Q: An arginine projects from a helix at this site and hydrogen-bonds to the backbone of a 68-residue minibinder. It belongs to the target, a lytic transglycosylase domain-containing protein from Pseudomonadaceae.

Target: MTLGLALLSSGTAAALNLKGTVWEEASNQTCKVDPRLLYAVALVESKSYAGKVVTPNPLALNISDVGHHPKNKAAAEKLLSEGLKRTNAIAVGVMQISIRWNGSRVNKPSDLLDLRKNVFVGSQILCEMVAGQNDLELAIGRYHTPNPKLEAVARNYGQNVIRVWRRLMLLSEAQG

Starting binder: MSRERPSFLGRRGDRIYAVLELPSPHGDGPSNFSPFRFYWDLERQALVEVDDEEFEEVIAEAEEERRR

Structure prediction before any mutation:
Amino acid sequence: MTLGLALLSSGTAAALNLKGTVWEEASNQTCKVDPRLLYAVALVESKSYAGKVVTPNPLALNISDVGHHPKNKAAAEKLLSEGLKRTNAIAVGVMQISIRWNGSRVNKPSDLLDLRKNVFVGSQILCEMVAGQNDLELAIGRYHTPNPKLEAVARNYGQNVIRVWRRLMLLSEAQG
Amino acid sequence: MSRERPSFLGRRGDRIYAVLELPSPHGDGPSNFSPFRFYWDLERQALVEVDDEEFEEVIAEAEEERRR
Repeated sequence: MTLGLALLSSGTAAALNLKGTVWEEASNQTCKVDPRLLYAVALVESKSYAGKVVTPNPLALNISDVGHHPKNKAAAEKLLSEGLKRTNAIAVGVMQISIRWNGSRVNKPSDLLDLRKNVFVGSQILCEMVAGQNDLELAIGRYHTPNPKLEAVARNYGQNVIRVWRRLMLLSEAQG
Repeated sequence: MSRERPSFLGRRGDRIYAVLELPSPHGDGPSNFSPFRFYWDLERQALVEVDDEEFEEVIAEAEEERRR
């Protein structure tokens, strides 16, 4: 999708549409997971505000359970580099990819500050969790909480993401 | 006993309004999800937060329409 937006013709409401986005691209390149589920995870993981406008944030960092929203990529890279000297308890980018659990999926941690790469890796992880579990709530929860000793935490996360996902589906299915 | 929150989806002009539950803003408390009232902005491809007054107007219009 270009930087600009395709305008809807008159007489239609503006329903949610992820065609041509990195969400659809990552879905198609992995297991055809619903792009709206990827967007739901990203919103839960990294939402940020610009005025009243809310989007998932490609530069979001969580370092030892402290969230950060650096102003630009250079600031994000510096903060990530400094954090890695102290810990691998770091989640990176728009889908908050865990270095501890998933760092081996990329050549270097800073690769995960790239929007397209981050969403692709997040989609791979989610696809693997869904493939390995019949219980969708738990499967989605394992994206955030892969530690098998923390099932209740995983299920709570999965339940919350599914609520977001369900509302995004309703928004995309509205006449518009 | 927990209760399901009602799902709202309503229309005003070219906008479709809804509620999501998203993690609360930054704070010292435990991680909680809270209501986020919004419409989808197609031009921005983003959620736009709606204040309570506007959202209540949209709800009132939707309820009035159903009574007709």

How do they meet?

A: The binder's second strand runs past that arginine, target Arg167, and its fourth pairs with the backbone of target Lys52 and Val54. All structures and outcomes here are computed predictions, not measurements.

Q: What consequence does changing binder Glu43 to Arg have for binding?

A: Essentially none is predicted. Neither side chain keeps a lasting hold on the target from this loop, which may be why reversing the charge matters so little. The starting sequence remains the working design.

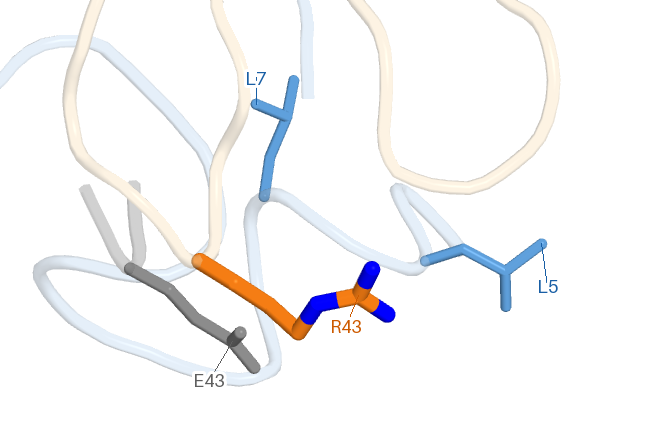
Glu43 to Arg near target Leu5 and Leu7, with the old side chain gray, the new one orange and target residues blue. Only one of the repeated predictions is pictured each time, with dashes for its possible hydrogen bonds; the text goes by what most predictions agree on, which may be fewer bonds.

Q: I'm thinking about Ser7 to Asn. Worth it?

A: Probably, yes. A large gain in binding is predicted. Ser7, in a binder loop, only grazes target Arg167, whereas Asn7 and its neighbor Phe8 both hydrogen-bond to it through their backbones. Binder Pro30 also settles against target His144 and Tyr157. Asparagine may help by favoring a different loop shape. This mutant becomes the working design.

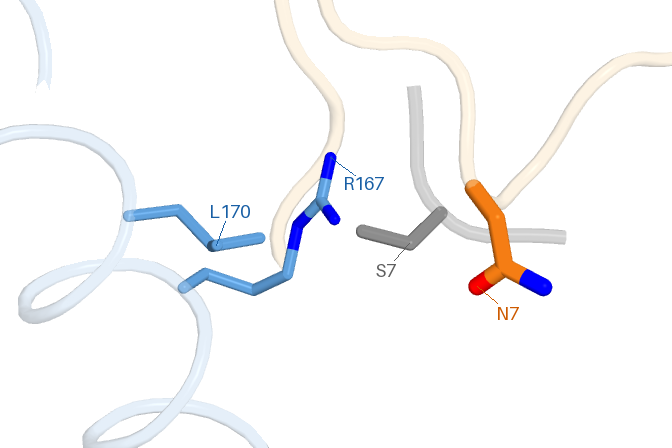
Ser7 to Asn, with target Arg167 and Leu170.

Q: What's the binding verdict on Pro23 to Ile with Phe38 to Leu?

A: Unfavorable: much weaker predicted binding. Binder Pro23 rests on target Val44 and bonds through its backbone to target Lys47; isoleucine bonds to target Asn160 instead. The smaller binder Leu38 loses the ring's contact with target Leu171, and the binder shifts. Neither edit can be blamed alone.

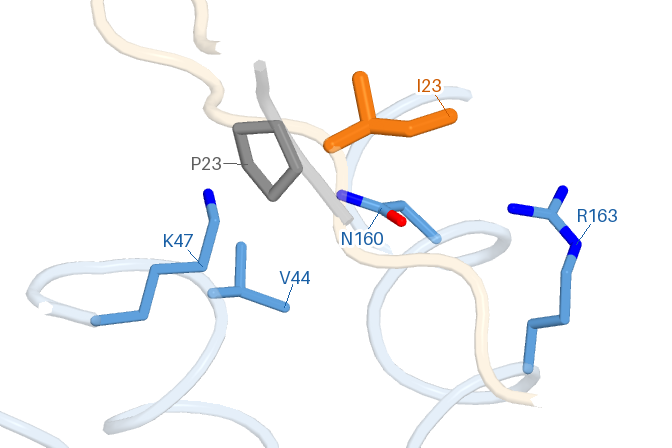
Pro23 to Ile, with target Val44, Lys47, Asn160 and Arg163.

Q: Does Ala18 to Glu weaken or strengthen binding?

A: It weakens predicted binding greatly. This second-strand alanine hardly reaches target Arg167, while glutamate forms a salt bridge with it and touches target Leu171. But binder Asn7 and Phe8 lose their bonds to Arg167, suggesting that the carboxylate competes with their loop for the arginine.

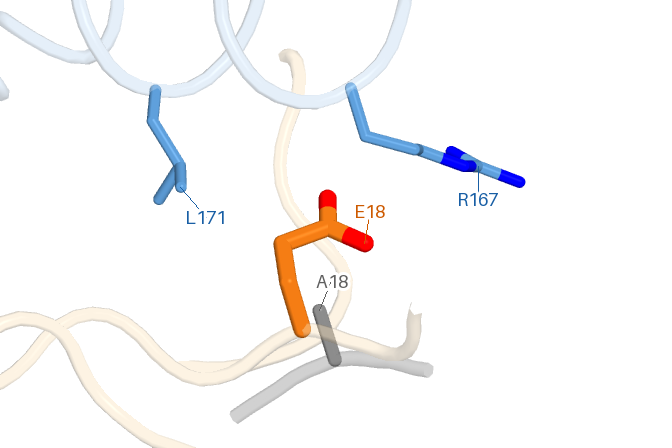
Ala18 to Glu, with target Arg167 and Leu171.

Q: Give me a call on Leu9 to Gln: keep, cut, or indifferent?

A: Cut; modelled binding worsens. Glutamine preserves this first-strand contact with target Leu170 and adds a bond to its backbone, but binder Arg11 loses its bond to target Gln175. A polar amide may suit the greasy Leu170 less well.

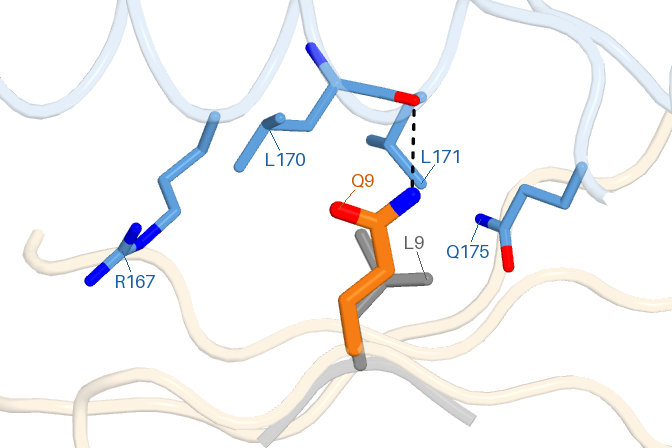
Leu9 to Gln, with target Arg167, Leu170, Leu171 and Gln175.

Q: What's the verdict on Leu9 to Met with Pro30 to Tyr?

A: Unfavorable, with weaker binding expected. Both keep the old contacts, while Met9 adds target Leu171 and Tyr30 adds target Val44 and a hydrogen bond to target Glu45. However, binder Arg11 and Trp40 lose bonds to the target's backbone. The two edits' effects can't be separated.

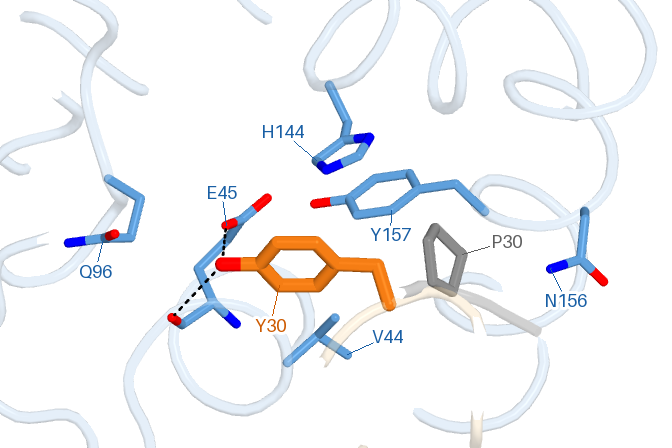
Pro30 to Tyr, with target Val44, Glu45, His144 and Tyr157.

Q: What does Trp40 to Ile do to binding?

A: Predicted binding becomes much weaker. This third-strand tryptophan spans target Ala15, Leu16 and Leu171 and hydrogen-bonds to the Ala15 backbone. Isoleucine loses Leu16 and the bond, so the indole's breadth and its NH probably both matter.

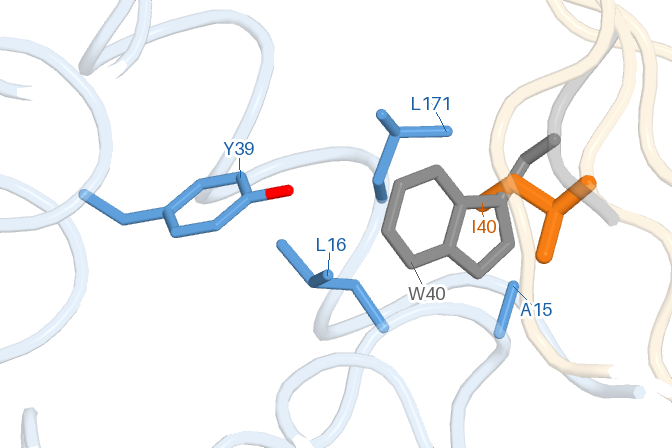
Trp40 to Ile, with target Ala15, Leu16, Tyr39 and Leu171.

Q: Is Leu22 to Phe with Phe38 to Arg worth it?

A: Probably not; binding is predicted to fall sharply. Binder Leu22 lies against target Lys47, and binder Phe38 against target Leu171. The mutant can't be placed reliably, so its contacts are unknown. Crowding, or a charge on a nonpolar surface, is only a guess.

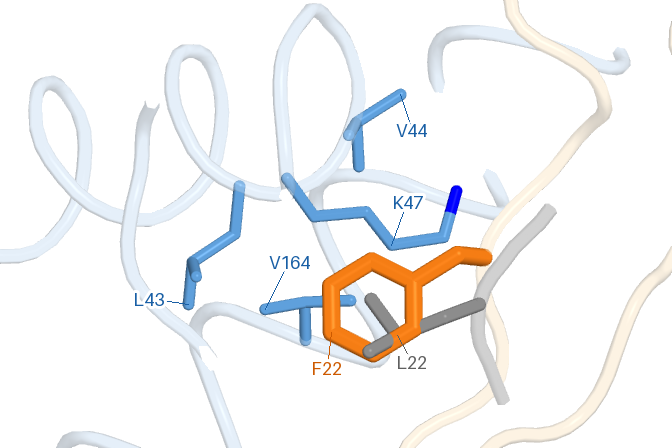
Leu22 to Phe, with target Leu43, Val44, Lys47 and Val164.

Q: What's the binding verdict on Ser31 to Leu?

A: Indifferent: no real change is predicted. The loop serine only brushes target Asn156. Leucine covers target His144 and Tyr157, but binder Pro30 leaves them, so one nonpolar side chain apparently substitutes for another. The working design keeps serine.

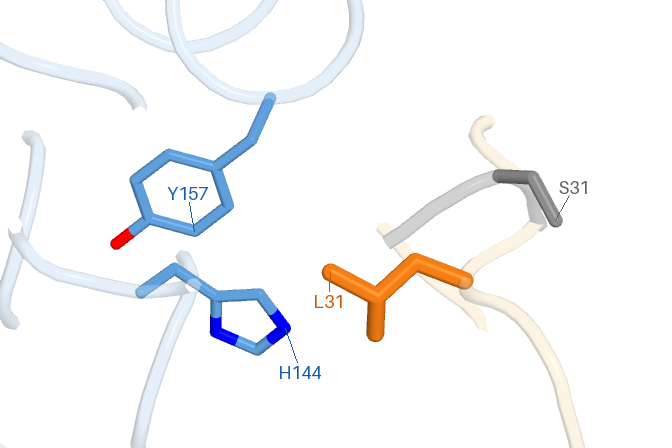
Ser31 to Leu, with the old binder laid onto the new pose beside target His144 and Tyr157.

Q: Does Pro23 to Tyr weaken or strengthen binding?

A: It weakens computed binding greatly. Tyrosine retains the contacts with target Val44 and Lys47 and adds Asn160, yet the binder moves: its Pro30 leaves target His144 and Tyr157, and its Phe33 leaves Val44. The Ile23 mutant shares those losses, suggesting that compact, rigid proline seats this region.

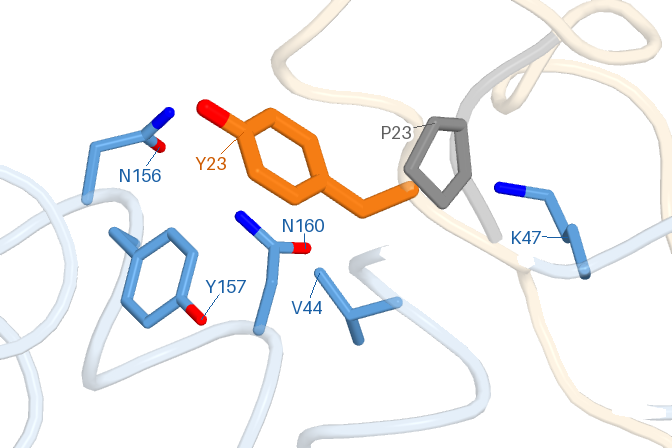
Pro23 to Tyr, with target Val44, Lys47, Tyr157 and Asn160.

Q: Keep, cut, or indifferent on Gln45 to His?

A: Cut; expected binding worsens. From the fourth strand, glutamine hydrogen-bonds to the backbone of target Ala15 and Asn17. Histidine trades these for contacts with target Leu18 and Thr21 and a backbone bond to target Tyr39. The flexible amide seems a better match for that target loop.

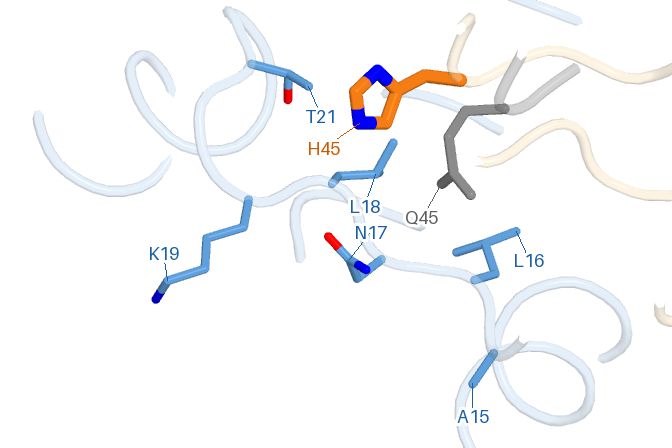
Gln45 to His, with target Ala15, Asn17, Leu18 and Thr21.

Q: What's the verdict on Ala18 to Ile with Phe36 to Gln?

A: Favorable: predicted binding improves. Ile18 lies against target Arg167 and Leu171, reaching farther than alanine without glutamate's charge. On the third strand, Gln36 replaces ring contacts with target Tyr49 and Val54 by a hydrogen bond to Tyr49. Binder Glu21 also gains a salt bridge with target Arg163. Either edit or both could be responsible, and both join Asn7 in the working design.

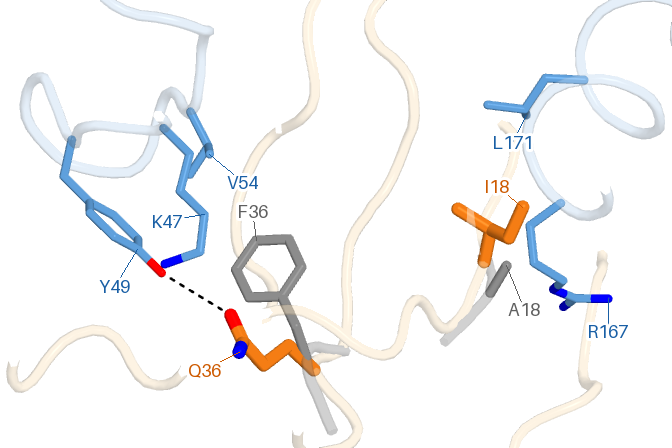
Phe36 to Gln and Ala18 to Ile, with target Tyr49, Val54, Arg167 and Leu171.

Q: What consequence does Phe33 to Asn with Ala46 to Asp have?

A: Modelled binding becomes weaker. Binder Phe33 sits against target Val44 and Asn160, whereas asparagine scarcely reaches the latter. Asp46 meets target Val53 more closely than alanine does, but binder Arg44 loses that contact. The missing ring is a plausible cause, though not isolated here.

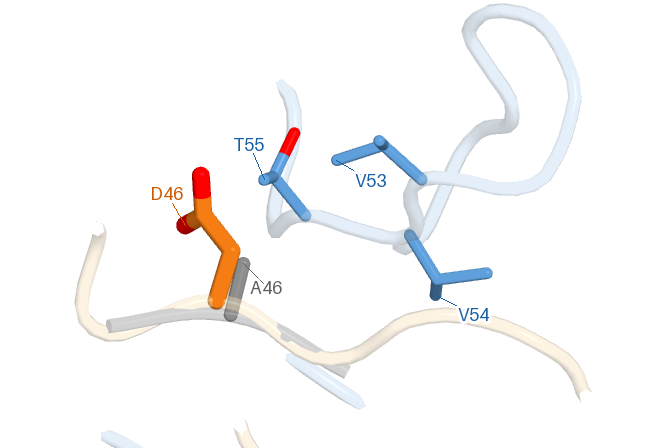
Ala46 to Asp, with target Val53, Val54 and Thr55.

Q: How about Phe33 to His alone? Worth it?

A: Probably not; binding is predicted to fall. Histidine holds neither target Val44 nor Asn160, the binder repositions, and its Glu21 salt bridge breaks. Both replacements at this third-strand position point toward a need for a large nonpolar side chain.

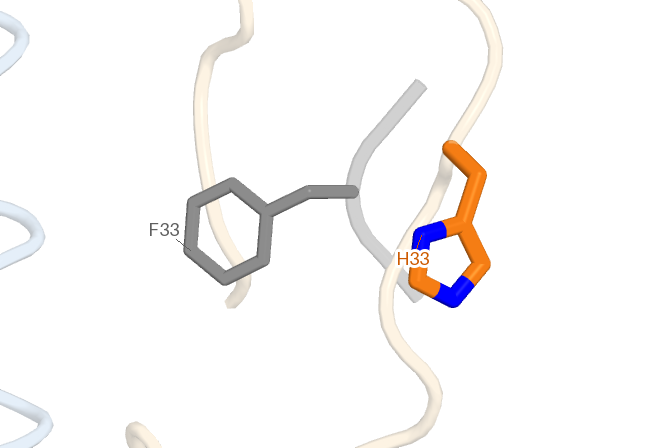
Phe33 to His, with the old binder laid onto the new pose and no target residue close enough to draw.

Q: What's the binding verdict on Glu21 to Ile with Ala46 to Gln?

A: Unfavorable: weaker predicted binding. Ile21 cannot form the salt bridge with target Arg163 and only skims it. Gln46, like Asp46, meets target Val53 while binder Arg44 loses it. The cost could come from the lost charge, the added bulk at position 46, or both.

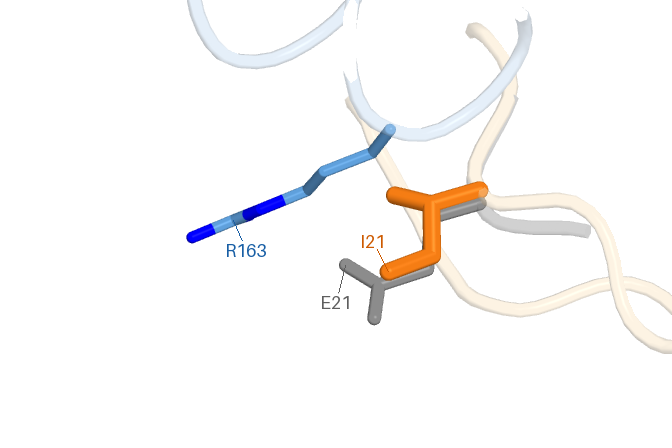
Glu21 to Ile, with target Arg163.

Q: Does Leu9 to Pro with Leu42 to Ile weaken or strengthen binding?

A: Neither; predicted binding is about steady. Ile42 keeps the loop's contacts with target Ala15 and Gly176. Pro9 lets go of target Leu170, but binder Phe8 moves onto it and target Leu171. That may also offset the backbone bonds to target Arg167 lost by binder Asn7, Phe8 and Val19. Neither edit is carried forward.

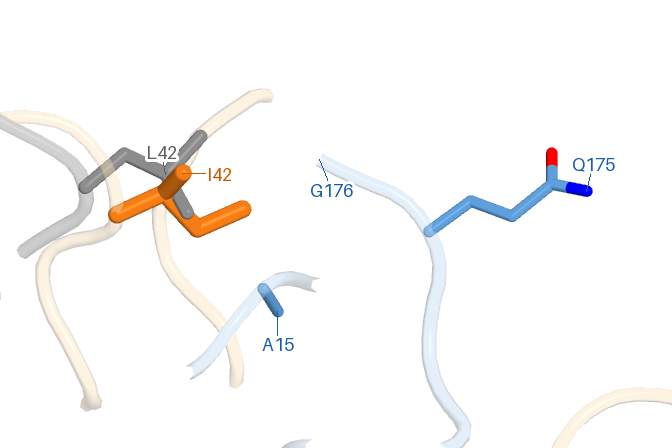
Leu42 to Ile, with target Ala15, Gln175 and Gly176.

Q: Give me a call on Leu47 to Phe: keep, cut, or indifferent?

A: Indifferent; computed binding is flat, so leucine stays. Both residues touch target Leu43 and pair backbones with target Val54. The ring also reaches target Leu168 and Leu171, and the contacts don't explain why that brings no gain.

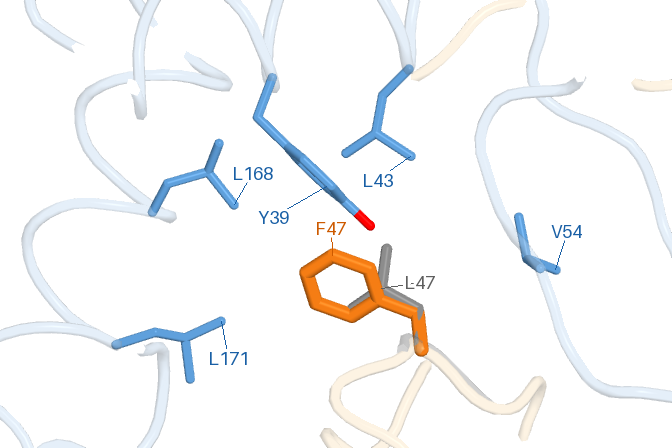
Leu47 to Phe, with target Leu43, Val54, Leu168 and Leu171.

Q: Which design comes out best overall?

A: The working design carrying Ser7 to Asn, Ala18 to Ile and Phe36 to Gln. It is predicted to bind far better than the start, with a confidently modelled interface.

Final binder: MSRERPNFLGRRGDRIYIVLELPSPHGDGPSNFSPQRFYWDLERQALVEVDDEEFEEVIAEAEEERRR

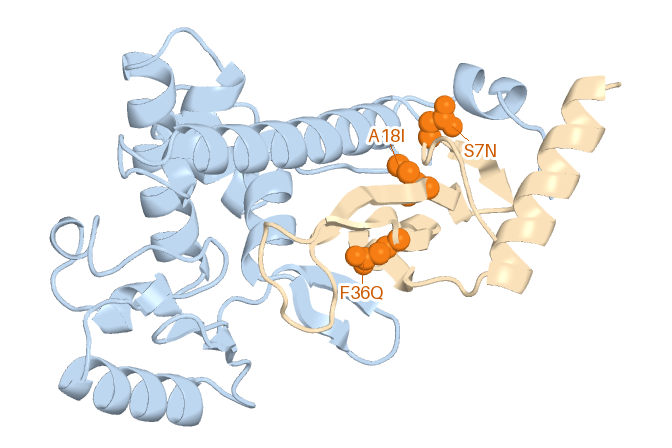
The whole final complex, with the target pale blue, the binder pale orange and side chains that differ from the start as orange spheres.

Q: So what does this target want from a binder?

A: Along the target helix bearing Arg163, Arg167, Leu170 and Leu171, the predictions favor backbone hydrogen bonds to Arg167 and nonpolar cover for the leucines. Binder Asn7 is the clearest gain. Nonpolar Ile18, acidic Glu21 facing target Arg163, and polar Gln36 facing target Tyr49 also look useful, though their support comes from paired edits.

Around target Val44, the predictions favor a compact proline at binder position 23 and a nonpolar ring at 33. For the target loop from Ala15 to Asn17, they favor binder Trp40 and Gln45, whose side chains bond to its backbone.

They disfavor an acid at binder position 18, glutamine at 9, bulk at 23, polar replacements at 33, a smaller side chain at 40, histidine at 45 and, less certainly, larger residues at 46. Added contacts alone, as at 31 and 47, need not improve predicted binding, so judge each edit by what the rest of the interface gives up as well.